# A helical minibinder against an Alcanivorax FMN-binding protein

A tryptophan on a strand marks the centre of this site on the FMN-binding protein from Alcanivorax, and both helices of a 65-residue minibinder lie against it. The structures and binding effects described here are plausible, but all are computed and none is measured.

Target: MLIRMFVKPAGWAMLTLLCCLSARVQAEDVYLSVPDYLAEQYPSVPSPAMLWLDDAQRKTAETLSGEDPGFRQRYWLADDKSSWVINVIGRDHPITLGISVKDGKIAALRVLIYRESRGWEVRHPFFTRQFDQAALEQGKLDRRIDNITGATLSVNALQRAAKLALWLDSQLPQ

Starting binder: QPPTIPDLIRDIRGYQQEVDELEQELREAEQSGDEAEAASVREYIREAKAQRQKNRRLLAAALAQ

Modelled complex:
Amino acid sequence: MLIRMFVKPAGWAMLTLLCCLSARVQAEDVYLSVPDYLAEQYPSVPSPAMLWLDDAQRKTAETLSGEDPGFRQRYWLADDKSSWVINVIGRDHPITLGISVKDGKIAALRVLIYRESRGWEVRHPFFTRQFDQAALEQGKLDRRIDNITGATLSVNALQRAAKLALWLDSQLPQ
Amino acid sequence: QPPTIPDLIRDIRGYQQEVDELEQELREAEQSGDEAEAASVREYIREAKAQRQKNRRLLAAALAQ
């Protein structure tokens, strides 16, 4: 009887690779990748561009979002629609959003990455569609966003991200 | 409200950090052979340097007063 004596180096490599993948996945829940979000927004995804923020713009962006905006914001622009990838803190960790703006109004808002154990309900279309066609008026959204019990910090974070995206769009060159 | 001299110094440093980060991104794009990304990153480097130069001119004007 021929004994099948296999060294299983592939099994060890698979276990090592699986542990590395698990460690990376444990940091966050990815609901939609940035490339996939952009593919939803554009029949042909434009090349990215950069919006550079001066000191006054950074102060305004921080007031709207509650976050340090940095010196630059990447965006995609085609067919008079801009798209932004925005991070805002919910309770303790960043929520990553794709937000698109057309004619000074929210054209789309999607939760891309969620990093908290509570408040994930904000990703659902029944909630996110409340932002559709919202505009910015004197630092506020021009409509009421209904809360979700147990997700208030995430609801507020999405409102801050929406205000920032609307304002960033208004700063693009005419 | 016009930027102060400390604001301008901070911003010149900030744009230098952006240039340094973008130069690293360029090296990575070149090493991977991604010429479309490399072309985009070269444009961002030019833009960052233009912002830094704008703030250097504002600083010089402020110091001349």

That tryptophan is W52. Around it sit the binder's Y15, E18 and L22 from helix 1, and E47, A48 and Q51 from helix 2. Nearby, the target offers a nonpolar stretch at P48, A49 and M50, another ring at F71, and charges at D55, R58 and R72.

## Trial 1: E18I and E21Q

This variant's affinity probably sinks far below that of the starting design. Both glutamates form salt bridges with target R72, and E18 also lies against target W52 and F71. With both charges gone, the binder cannot be placed reliably. Weaker attraction to the arginine may contribute, but the two changes cannot be separated.

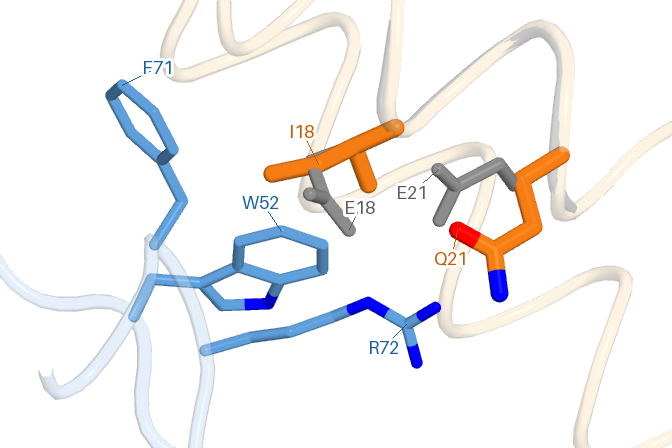
E18I and E21Q laid onto the earlier pose, with old side chains gray, new ones orange, and target W52, F71 and R72 blue. The close-ups each come from a single predicted structure, whose polar contacts are dashed; only those that persist from model to model count as bonds in the text.

## Trial 2: A48I

The complex bearing A48I is likely much looser than the starting one. The alanine's methyl group rests directly on target W52, and the variant has no convincing pose. I suspect a branched side chain cannot fit where the helix runs so close to the ring.

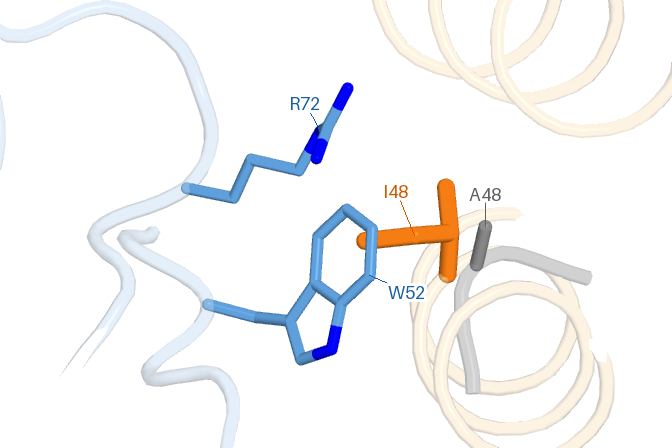
A48I laid onto the earlier pose, with target W52 and R72.

## Trial 3: E18Y

Predicted binding by E18Y trails that of the start, and its placement is uncertain. Tyrosine might seem a good partner for target W52 and F71, but it gives up the salt bridge to R72 and probably needs more room than these residues leave.

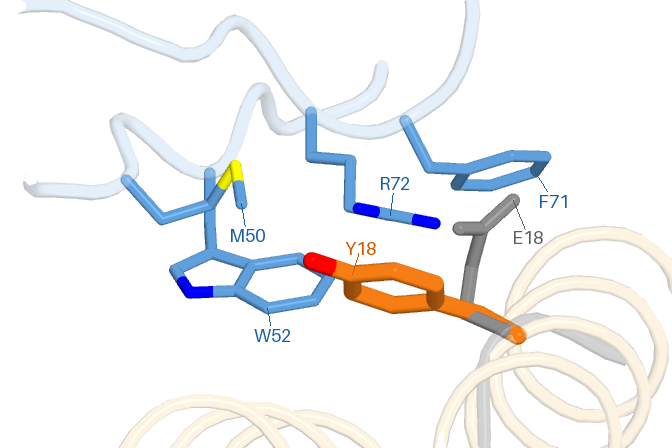
E18Y laid onto the earlier pose, with target M50, W52, F71 and R72.

## Trial 4: E18R and E47K

With these two charge reversals, affinity probably falls far below the start's. No dependable pose emerges. E18R would set a long cation beside target R72, while E47K removes the carboxylate that hydrogen-bonds to target W52. Either could be enough.

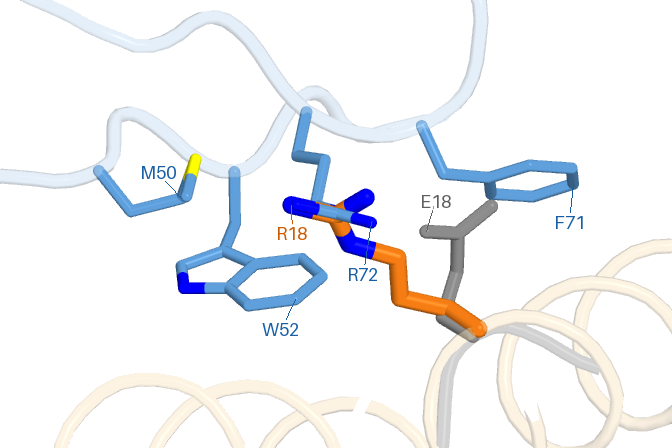
E18R laid onto the earlier pose, with target M50, W52, F71 and R72.

## Trial 5: Y44F and E47L

The complex with both changes is likely far looser than the starting one, and its geometry is unresolved. Each removes a hydrogen bond: binder Y44 makes one to the backbone of target P48, and binder E47 makes one to target W52. This pair alone cannot tell us which change matters.

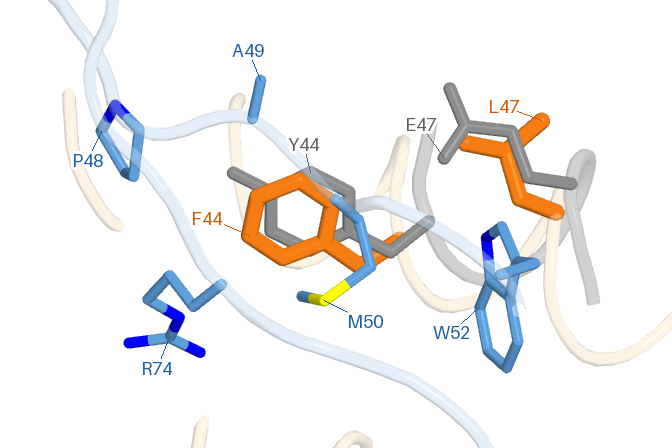
Y44F and E47L, with target P48, A49, M50, W52 and R74.

## Trial 6: Y15S

Modelled binding by Y15S falls far behind that of the start. The tyrosine lies against target W52 and F71 and hydrogen-bonds to the backbone of L53. Serine keeps a hydroxyl but is presumably too short for either job, and the binder finds no settled position.

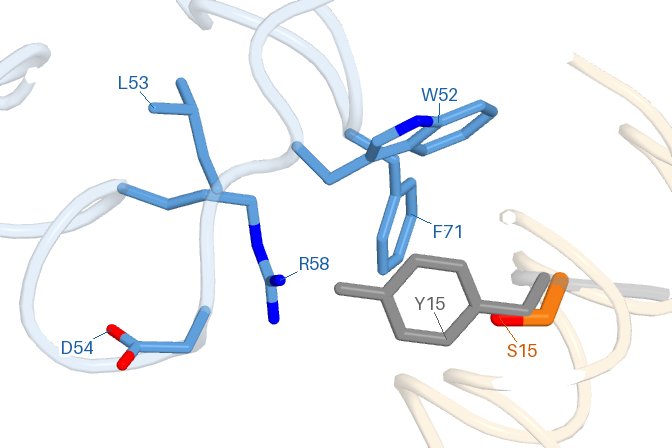
Y15S laid onto the earlier pose, with target W52, L53, D54, R58 and F71.

## Trial 7: D11N and E47Q

This variant's affinity probably rises above the start's. Binder D11 forms a salt bridge with target R58 but also sits near the like charge of target D55. Asparagine hydrogen-bonds to both and still touches F71. On helix 2, glutamine keeps the packing and hydrogen bond to target W52, while binder L22 loses touch with that ring.

Relief of repulsion at position 11 is a reasonable explanation, though neither change is tested alone. Both carry forward into the best design so far.

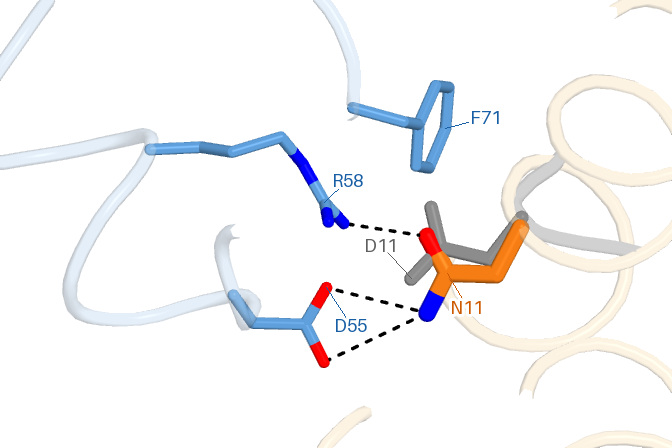
D11N with target D55, R58 and F71, the old binder laid onto the new pose.

## Trial 8: N11F

The N11F complex is likely much looser than that of the best design so far. Phenylalanine cannot replace the amide's hydrogen bonds to target D55 and R58, and no reliable pose remains. Despite target F71 nearby, this charged corner seems ill suited to a large nonpolar ring.

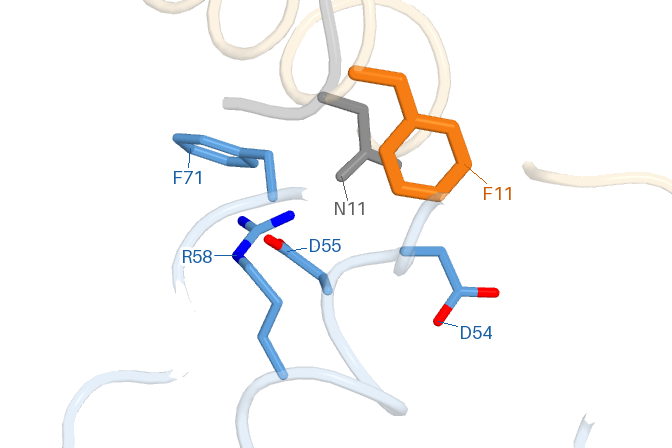
N11F, with target D54, D55, R58 and F71.

## Trial 9: Y44F

Predicted binding by Y44F far surpasses that of the best design so far, and the change is kept. The hydrogen bond to the backbone of target P48 goes, but the ring now rests on that proline as well as on A49 and M50. Binder S40 also reaches the proline, and binder L22 returns to target W52.

Dropping the hydroxyl apparently lets the ring seat better on this nonpolar patch. That casts suspicion on E47L in trial 5, although the background sequence differs.

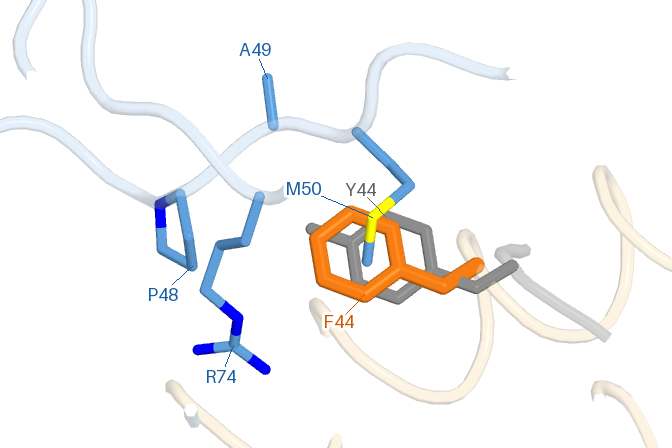
Y44F, with target P48, A49, M50 and R74.

## Trial 10: E18Q and A48I

This pair's affinity probably drops far below that of the best design so far, with no trustworthy pose. Glutamine forfeits the salt bridge to target R72, and isoleucine again adds bulk against W52. Since A48I is already damaging alone, we learn little about E18Q.

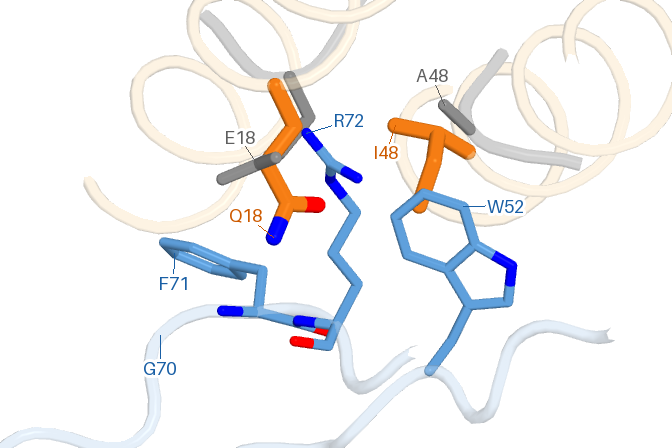
E18Q and A48I laid onto the earlier pose, with target W52, G70, F71 and R72.

## Trial 11: E28D

The E28D complex is likely no tighter or looser than that of the best design so far. Neither acid makes a lasting contact with the target from this spot on helix 1, which fits the indifference. The binder keeps E28.

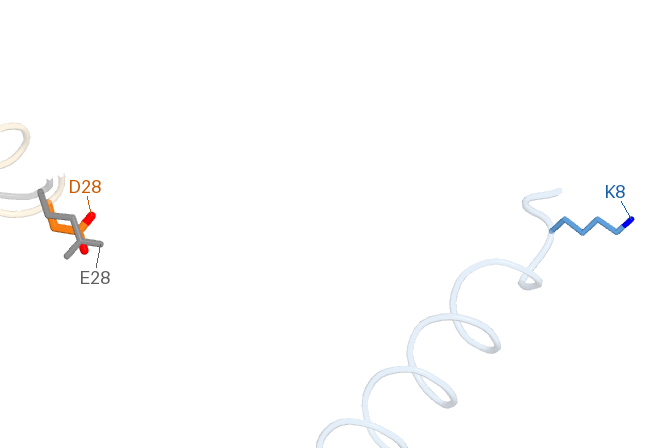
E28D, with target K8.

## Trial 12: E18S

Computed binding by E18S exceeds that of the best design so far, so serine carries forward. It still touches target W52 and R72, trades the salt bridge for a hydrogen bond to the arginine, and no longer reaches F71.

Contacts also rearrange along helix 1. Binder R10 settles against target D55 and comes near the like charge of K59. Binder N11 meets target D54, giving up its earlier hydrogen bonds to D55 and R58 and its contact with F71. A smaller residue at 18 may let the helix sit more comfortably.

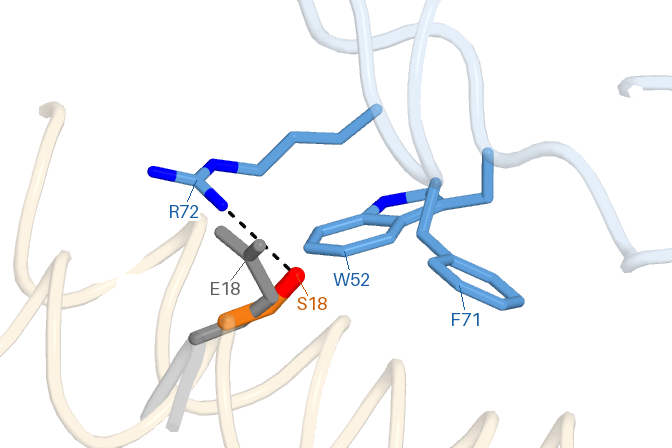
E18S, with target W52, F71 and R72.

## Trial 13: F44V

The F44V variant's affinity probably sinks far below that of the best design so far. Valine touches target M50 and W52 but leaves P48 and A49, and the binder shifts. Its N11 regains hydrogen bonds to target D55 and R58, while its R10 loses the salt bridge to D55 and approaches the positive R58. The full ring seems to help hold the binder in register.

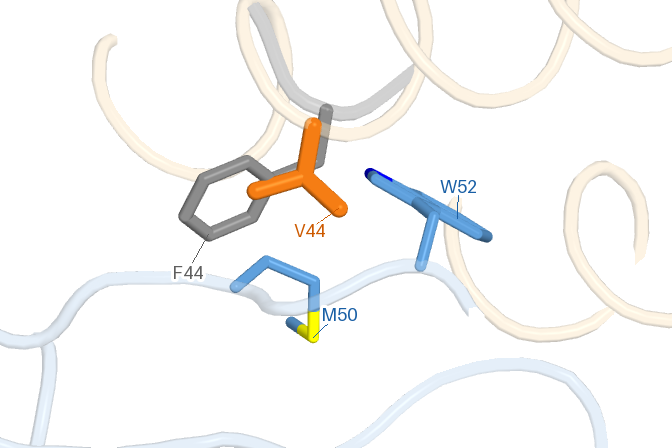
F44V with target M50 and W52, the old binder laid onto the new pose.

## Trial 14: S18Y

The complex bearing S18Y is likely far looser than that of the best design so far. Serine tucks against target W52 and R72, whereas tyrosine again leaves the pose undefined. This time there is no salt bridge to lose, which strengthens the case for crowding.

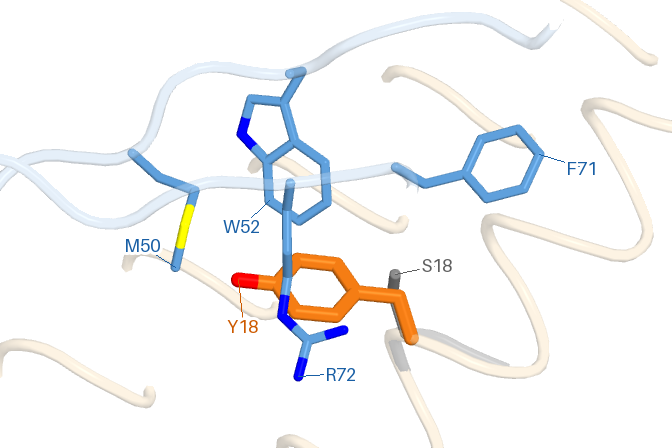
S18Y laid onto the earlier pose, with target M50, W52, F71 and R72.

## Trial 15: S18V

Predicted binding by S18V resembles that of the best design so far. Valine stays against target W52 and R72 without the hydrogen bond, and binder Y15 loses its packing against target L53. Compact size therefore appears to matter more here than the hydroxyl. Serine stays.

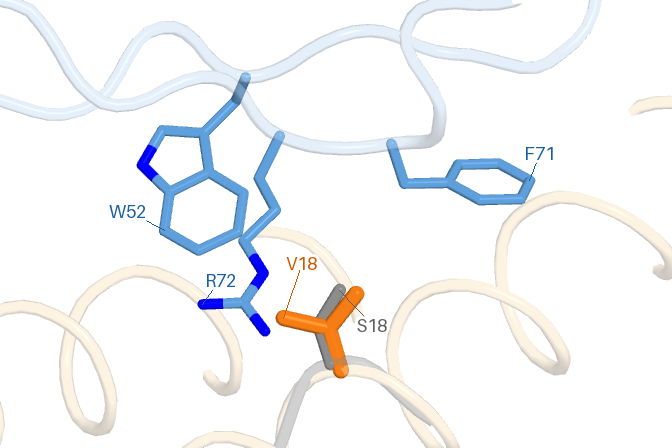
S18V, with target W52, F71 and R72.

## Trial 16: Q51V

The Q51V variant's affinity probably stays level with that of the best design so far. Both side chains lean on target W52 from helix 2, suggesting that this contact needs no amide. Glutamine is retained.

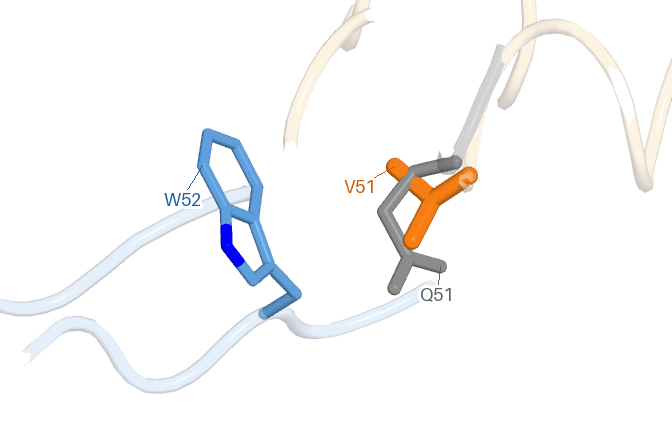
Q51V, with target W52.

## The final design: D11N, E18S, Y44F and E47Q

The best design overall comes from trial 12. It has a confidently modelled interface and is predicted to bind far better than the start.

Final binder: QPPTIPDLIRNIRGYQQSVDELEQELREAEQSGDEAEAASVREFIRQAKAQRQKNRRLLAAALAQ

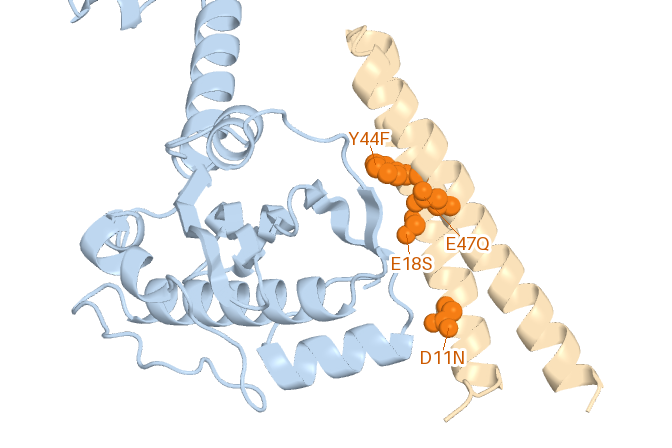
The final complex, target pale blue and binder pale orange, with the side chains of D11N, E18S, Y44F and E47Q as orange spheres.

## What this target wants

The predictions favor a binder that surrounds target W52 without crowding it. On helix 1, that means tyrosine at 15 to span target W52 and F71 and reach the L53 backbone, a compact serine or valine at 18, and L22 alongside. On helix 2, it means alanine at 48 and probably a hydrogen-bonding side chain such as glutamine at 47, while 51 accepts glutamine or valine.

On the flanks, phenylalanine at binder position 44 is favored over tyrosine or valine for covering target P48, A49 and M50. A neutral polar residue appears to suit position 11, where the final asparagine hydrogen-bonds to the backbone of target D55. Binder R10 pairs with that aspartate, and binder E21, E25 and E37 form salt bridges across target R72 and R74, though none of these is tested alone.

The predictions argue against bulk at binder positions 18 and 48, a large nonpolar ring at 11, and trimming away the aromatic rings at 15 and 44.